# Nanobody substitutions against a DUF3253 domain-containing protein

Target, a DUF3253 domain-containing protein from an Anaerolineales bacterium: MNEKPSRLHKQQKVKKKKKRLDEPVVIERIMALCHAVGPTKSITPQQVAAALDEEDWHSYLRPVRVAAAKLARDGRIEILRKGKPVDPDDFKGVIRLRLSSRDEEE

Starting nanobody, numbered sequentially along the chain: QVQLVESGGGLVQAGGSLRLSCVVSGSGFSLYSPGWYRQAPGKQRELVAAILGDDFTLYVDSVKGRFTISKDNAKKTVYLQMNSLKPEDTADYFCNLTSDDGDGGEVWGQGTQVTVSS

This is the structural model for those sequences.
């Protein structure tokens, strides 16, 4: 508190740990990866989470599932289990995410 | 049945390079999205890099610009070129194949150890 000069100008600006990312950022990342692989391929929640925060990726698995459910309710993606679309309001287990075939504006 | 065998690990000084290989036996190689994961002692197995879809590559932040994932469909082989290695890259490295059509299947290799000394 008293003295901050020696630690600050270089270290604080560069090495500050990322803040917790909010839902719009998680949604954007899901859509970006789904678009990148195209509508016939799928991605996993871990791939999204790792792209959001490499060090703390595990804590993003639940936010990714929540965001995916919202996107699926909106018809923007499909949530897949064992290759089949599942109910976005009632799903469990290992899932994948895929761009919906709907052609809508953002 | 699909099997994976990793190789190319070893001991290297910081700043050095290694190339990991993952040879896939069995049918259906082209139906999978390959990836490399790593696990340091006491830590969870974590994504390092993956090829999603046909040719989209995904890297975690700590390896971007240093590691390159690639594949050779004819040889059924997945590679990880690791340059500018750091002690923090020390881990067991695992090759992984996941189905990219949404069926959720995964296959793992046995791992190959990479040790980076300072």
């Amino acid at each position: 508190m008293n003295e901050k000069p020696s630690r600050l100008h270089k270290q604080q600006k560069v090495k500050k740990k990322k803040k917790r990312l909010d839902e719009p950022v998680v949604i954007e990342r899901i859509m970006a990866l789904c678009h990148a692989v195209g509508p016939t391929k799928s991605i996993t929640p871990q791939q999204v989470a790792a792209a959001l925060d490499e060090e703390d990726w595990h804590s993003y698995l639940r936010p990714v599932r929540v965001a995916a459910a919202k996107l699926a309710r909106d018809g923007r993606i499909e949530i897949l289990r064992k290759g089949k679309p599942v109910d976005p309001d009632d799903f469990k287990g290992v899932i994948r995410l895929r761009l919906s075939s709907r052609d809508e504006e953002e | 049945q699909v099997q994976l065998v990793e190789s190319g690990g070893g001991l290297v000084q910081a700043g050095g390079s290694l190339r990991l290989s993952c040879v896939v036996s069995g049918s259906g190689f082209s139906l999978y999205s390959p990836g490399w994961y790593r696990q340091a002692p006491g830590k969870q197995r974590e994504l390092v890099a993956a090829i999603l879809g046909d040719d989209f590559t995904l890297y975690v932040d700590s390896v971007k610009g240093r590691f390159t994932i690639s594949k050779d469909n004819a040889k059924k082989t997945v590679y990880l070129q690791m340059n500018s290695l750091k002690p923090e890259d020390t881990a067991d490295y695992f090759c992984n194949l996941t189905s990219d059509d949404g069926d959720g299947g995964e296959v793992w290799g046995q791992g190959t150890q990479v040790t980076v000394s300072s």

All structures and binding changes described here are computed predictions, not laboratory measurements.

## T98V

The binder's T98, in CDR3, only grazes the target's R96. Relative to the starting sequence, T98V probably binds worse in the prediction and is set aside. Valine still brushes R96 and also reaches the target's T44, but these light contacts do not explain the decline.

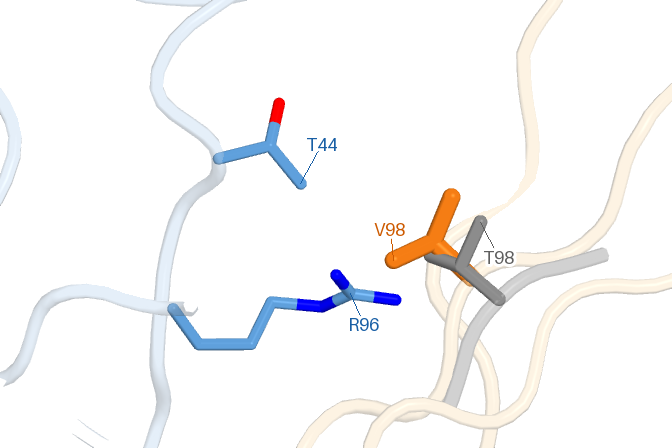
T98V beside target T44 and R96, with the old side chain gray, the new one orange and target residues blue. Dashes in these pictures mark polar contacts in a single prediction; the discussion ignores those that don't recur across predictions.

## L58N

Binder L58, in CDR2, rests against Q47 on a target helix. L58N is predicted to impair binding severely and is dropped. No reliable bound arrangement emerges. A shorter, polar amide is likely a poor replacement for leucine's nonpolar surface.

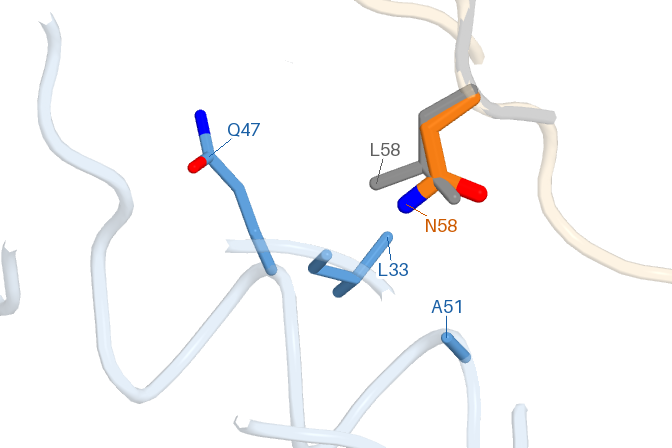
L58N laid onto the parent's pose, near target L33, Q47 and A51.

## D54N

The binder's D54, also in CDR2, makes only slight contact with target K41. Set against the parent sequence, the D54N variant is a stronger predicted binder, and it becomes the new parent.

N54 forms a hydrogen bond to the backbone of target A36. Unlike aspartate, asparagine can donate a hydrogen to a backbone carbonyl, which plausibly accounts for the gain. CDR3 contacts change too: binder D100 adds a hydrogen bond to target S42 and a salt bridge to R96, binder D103 settles against K82, and binder G102 loses its backbone bond to G83.

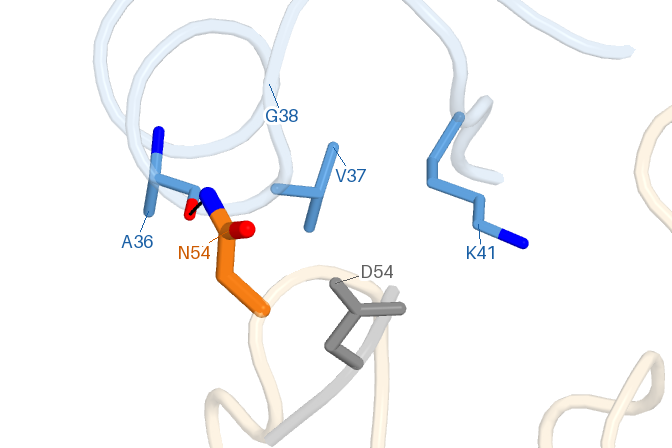
D54N with target A36, V37, G38 and K41.

## L58Q and D103Y

Binder L58 lies against target Q47, and D103 in CDR3 against K82 in a target loop. With L58Q and D103Y in place, the parent sequence is expected to remain much the better binder, so it stays. The variant has no dependable placement on the target. Either the added polarity at 58 or the bulky ring at 103 could be responsible.

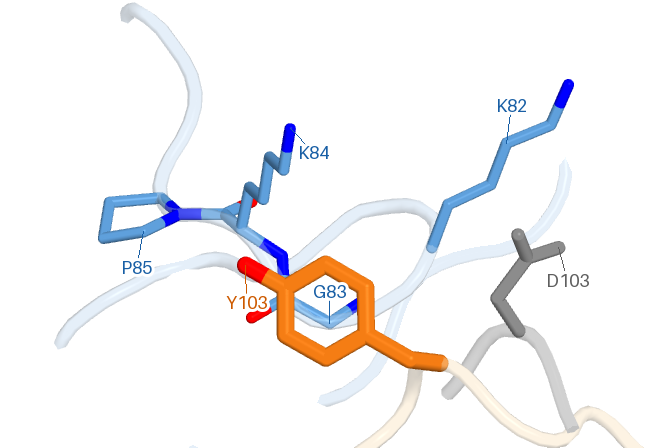
D103Y laid onto the parent's pose, near target K82, G83, K84 and P85.

## L58I

L58I replaces the binder leucine that meets target Q47 with its isomer. Relative to the parent sequence, the variant is predicted to bind far worse and is not kept.

I58 still contacts Q47. In CDR3, D100 exchanges a hydrogen bond to target S42 for one through its own backbone and loses the R96 salt bridge, while G102 regains its bond to target G83. These changes do not readily explain so large a drop. Isoleucine branches closer to the backbone, so shape may matter here as well as hydrophobicity.

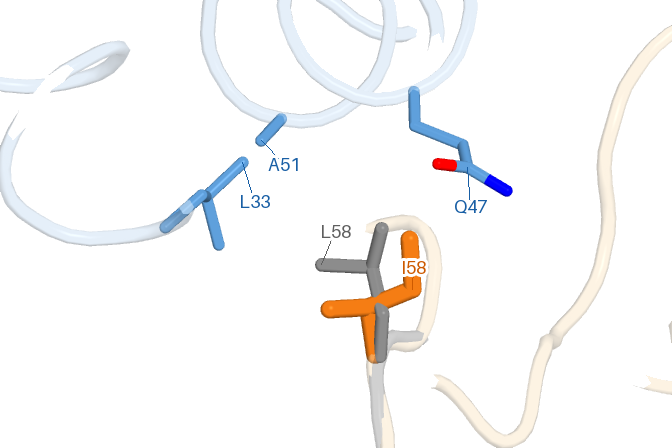
L58I with target L33, Q47 and A51.

## T98V and G102A

In CDR3, T98 lightly touches target R96, and G102 skims target K82 and G83. Together, T98V and G102A impair modelled binding, and the parent sequence is unchanged. Both new residues keep those faint contacts, but binder D103 no longer rests on K82. An added methyl group at 102 could restrict the loop, although this variant alone cannot separate the substitutions.

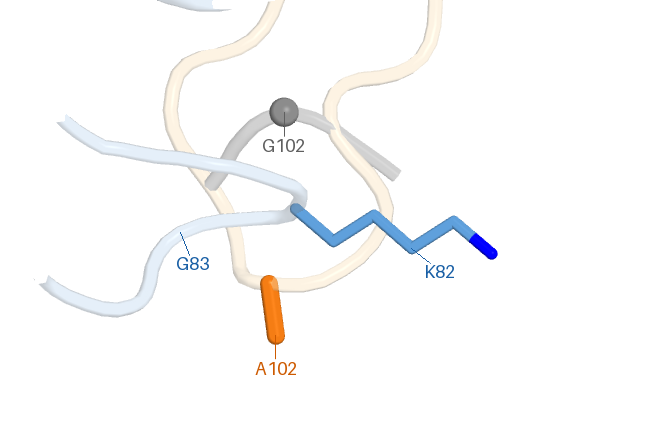
G102A near target K82 and G83, with the parent laid onto the variant's pose.

## D103Y

D103Y alone replaces the binder aspartate lying against target K82. Set against the parent sequence, this variant is a much weaker predicted binder and is discarded. It finds no convincing bound position, so D103Y is damaging even without L58Q. The ring may be too large for the space beside the target's K82 loop.

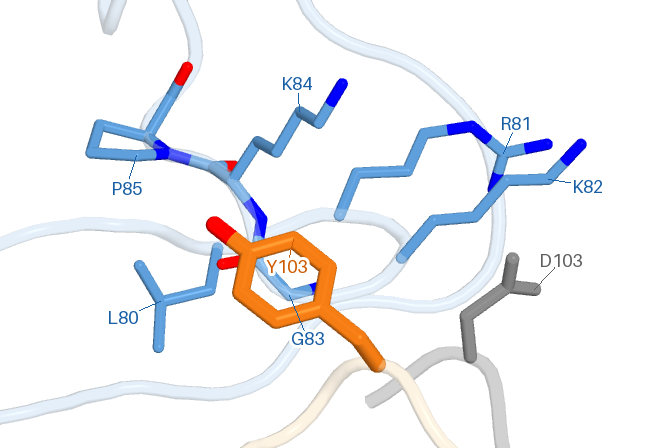
D103Y laid onto the parent's pose, beside target residues L80 through P85.

## L58T

L58T puts a small hydroxyl-bearing residue where the binder's leucine covers target Q47. If it goes ahead, the parent sequence is predicted to be the better binder by a wide margin, so leucine stays. The complex cannot be placed with confidence. Threonine branches early like isoleucine and is polar like asparagine, consistent with a need for both leucine's shape and its nonpolar character.

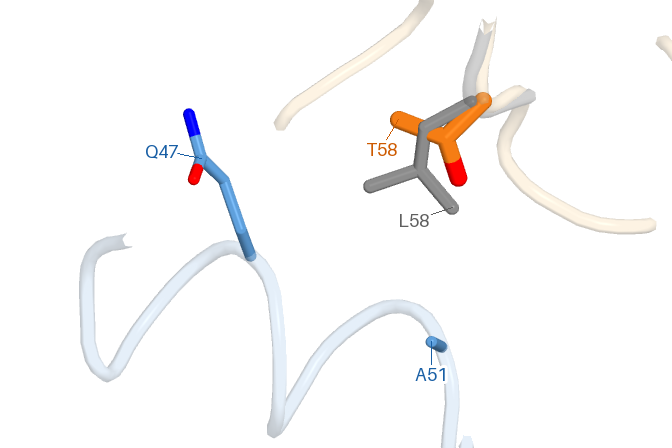
L58T laid onto the parent's pose, near target Q47 and A51.

## S99L and D100G

In CDR3, S99 just reaches target R96. D100 lies against target K41, forms salt bridges with K41 and R96, and hydrogen-bonds to S42. Relative to the parent sequence, S99L with D100G probably binds far worse in the prediction, and neither is retained. No reliable complex results. Removing an acid from between basic target residues is a likely cause, but the larger leucine may contribute.

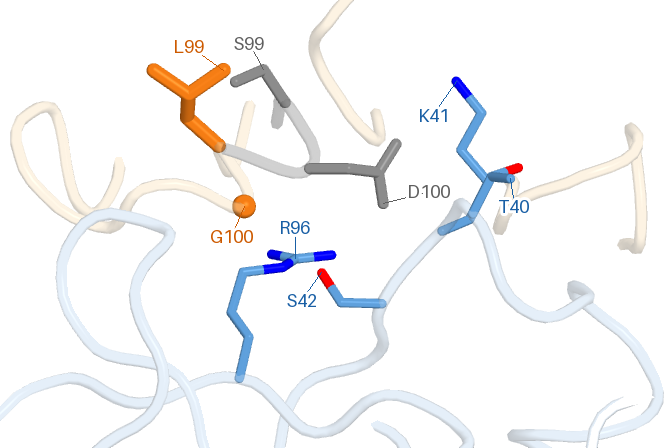
S99L and D100G with target T40, K41, S42 and R96.

## T98V on the D54N background

Binder T98 still only grazes target R96, now in a parent carrying N54. Here T98V improves predicted binding, and it joins the parent sequence.

V98 lightly touches target T44 and R96, as it did on the starting sequence. Binder D100 gains a backbone-to-backbone bond with target S42 while giving up another S42 hydrogen bond and its R96 salt bridge. The backbone of binder G102 now bonds to target S42 and G83. Valine may act through loop shape, but similar shifts accompanied L58I, so the contacts are not a full explanation. Its effect appears to depend on the background, and this result points to G102A as the liability in the earlier pair.

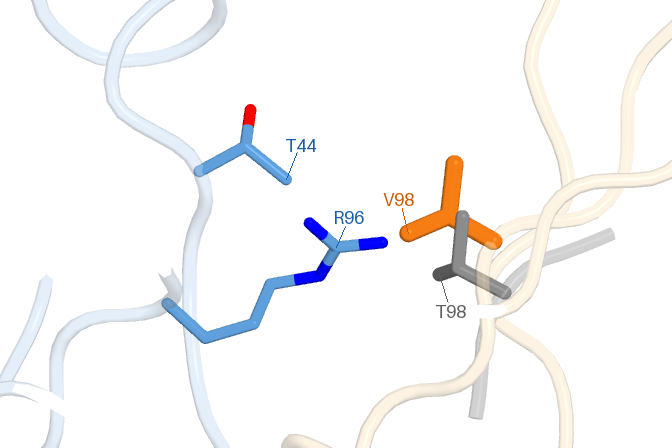
T98V with target T44 and R96.

## G53W and G105R

Binder G53 in CDR2 sits just within reach of target A36, V37 and K41, while G105 in CDR3 brushes target R96. Set against the parent sequence, the variant with G53W and G105R is a far weaker predicted binder and is rejected. Its position on the target is unresolved. Tryptophan could crowd the interface, and arginine could be repelled by R96.

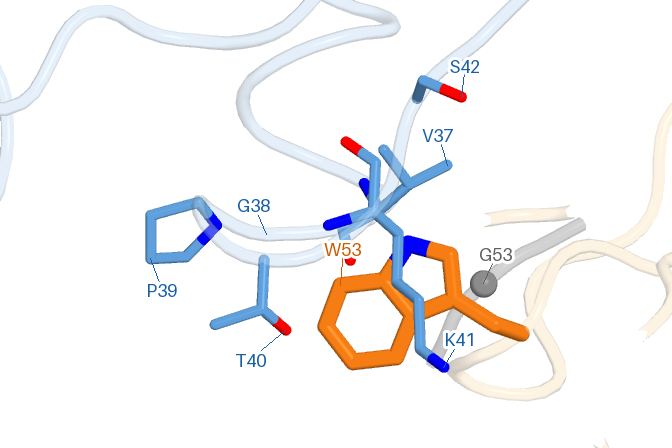
G53W laid onto the parent's pose, beside target residues V37 through S42.

## D103G and G105T

Binder D103 rests on target K82, and binder G105 has only glancing contact with R96. With D103G and G105T, the parent sequence is expected to be outperformed, and both substitutions are carried forward.

The backbone of G103 hydrogen-bonds to R96 on its target strand, while T105 makes no persistent target contact. Glycine's flexibility may let the loop turn toward R96, and threonine might influence the loop indirectly. Neither is tested alone, so the credit belongs to the pair.

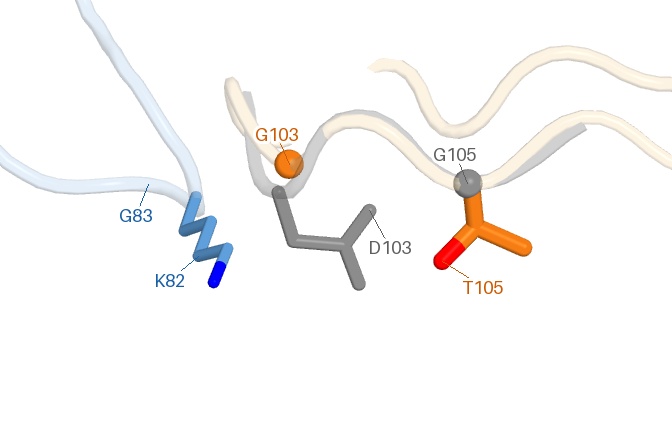
D103G and G105T with target K82 and G83.

## D100E and G102K

Binder D100 lies against target K41, forms a salt bridge with it, and bonds through its backbone to S42. The backbone of binder G102 bonds to target S42 and G83. Relative to the parent sequence, D100E with G102K is predicted to bind worse and is left behind.

E100 contacts K41 and S42, hydrogen-bonds to S42, and forms its salt bridge with R96 instead of K41. K102 holds no lasting contact. Binder R45, D61 and G103 gain backbone hydrogen bonds to target Q46, E54 and G83, respectively, while binder N54 loses its packing against V37. Losing the bonds at 102 may outweigh the gains, which would fit the result with alanine, though D100E could share the blame.

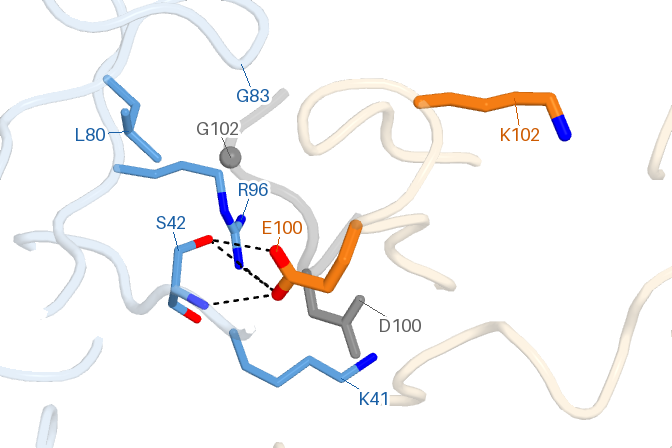
D100E and G102K with target K41, S42, L80, G83 and R96.

## L58D and E106D

Binder L58 sits against target Q47, and E106 in CDR3 forms a salt bridge with target R96. L58D with E106D sharply impairs predicted binding, so neither is adopted. No trustworthy bound arrangement appears. Given the other results at 58, a charge there could be enough to explain this, leaving the effect of the shorter acid at 106 unknown.

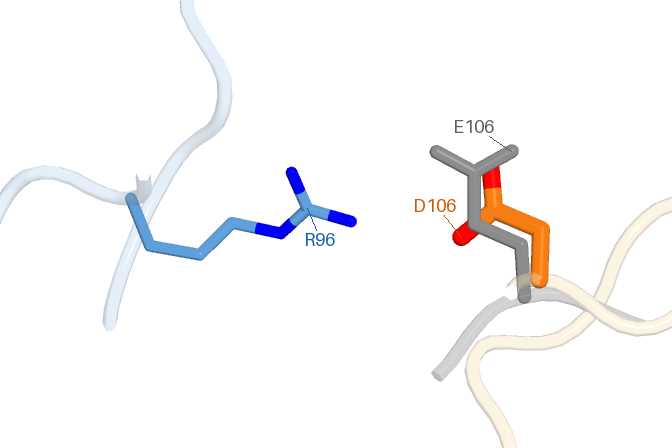
E106D laid onto the parent's pose, near target R96.

## L52N and G103H

Binder L52 in CDR2 nestles against target V37 and Q47, and the G103 backbone bonds to target R96. Set against the parent sequence, the variant with L52N and G103H is a much weaker predicted binder and is dropped. It has no reliable placement. Asparagine removes nonpolar surface beside V37, while histidine puts a ring where tyrosine fared badly, so either could be at fault.

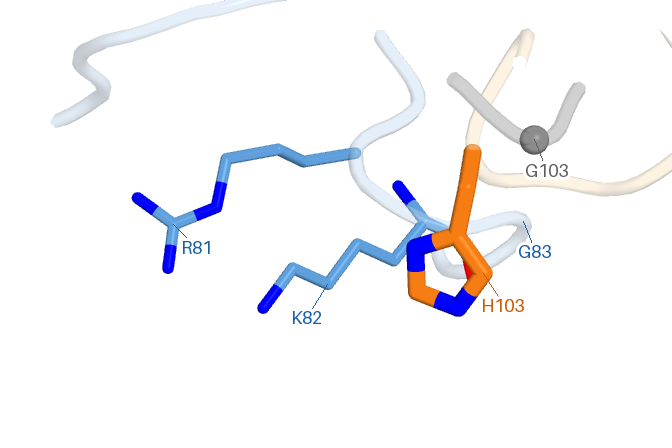
G103H laid onto the parent's pose, near target R81, K82 and G83.

## G53W

G53W alone replaces the binder glycine that skims target A36, V37 and K41. If it goes ahead, the parent sequence is expected to be far the better binder, so glycine remains. Again no convincing complex forms, this time without G105R. The light contacts of G53 probably reflect a close approach with no room for so large a side chain.

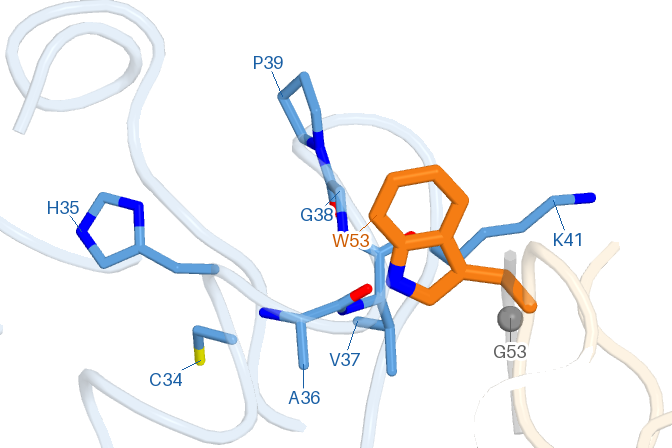
G53W laid onto the parent's pose, beside target residues C34 through P39 and K41.

## N54Q

Binder N54 hydrogen-bonds to the backbone of target A36 and rests against V37. Relative to the parent sequence, N54Q probably binds worse in the prediction and is not kept. Q54 makes no stable target contact, although binder G104 gains a backbone bond to target R96. The extra methylene likely carries the amide out of position. Together with the aspartate result, this suggests that the site needs a donor of the right length.

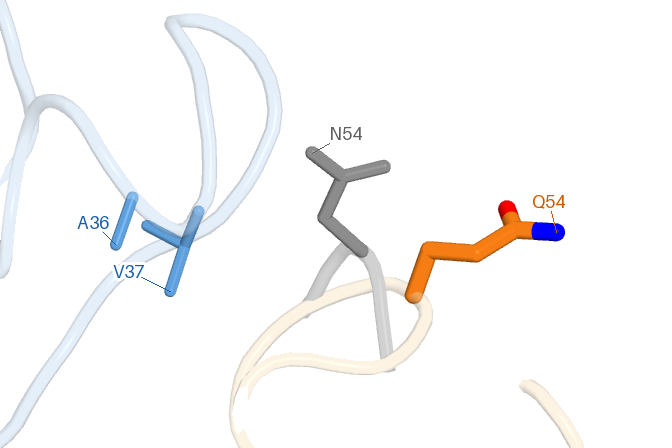
N54Q with target A36 and V37.

## The resulting design and what the target favors

The best design carries D54N, T98V, D103G and G105T. It is predicted to bind far better than the starting nanobody, with a confidently modelled interface.

Final sequence: QVQLVESGGGLVQAGGSLRLSCVVSGSGFSLYSPGWYRQAPGKQRELVAAILGNDFTLYVDSVKGRFTISKDNAKKTVYLQMNSLKPEDTADYFCNLVSDDGGGTEVWGQGTQVTVSS

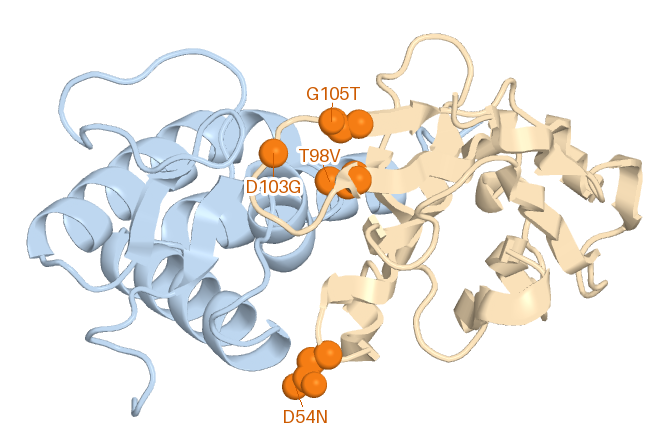
The final complex, with the target pale blue, the binder pale orange and side chains that differ from the start as orange spheres.

Against the target's helices, the predictions favor a close, largely nonpolar CDR2. Binder L52 covers target V37 and Q47, F56 meets L33 and A36, and L58 lies on Q47. Leucine at 58 outperforms every replacement tried, even isoleucine. Glycine at 53 is strongly preferred to tryptophan, and asparagine at 54 suits the target's A36 backbone better than aspartate or glutamine.

The framework contributes contacts that no variant tests. Binder R38, V60 and S62 engage target E54 through charge, packing and hydrogen bonding, respectively. Binder E46 rests on target W57, and binder L47 on target Q47 and A50.

In CDR3, the predictions favor acids facing the target's basic residues, with binder D100 at K41 and E106 at R96, although neither is changed in isolation. They also favor glycines at 102 and 103, whose backbones reach target S42, G83 and R96. G103 is supported only together with T105, and V98 helps only once N54 is present. The changes to avoid are polar or early-branching residues at 58, bulky rings at 53 or 103, and probably added side chains at 102.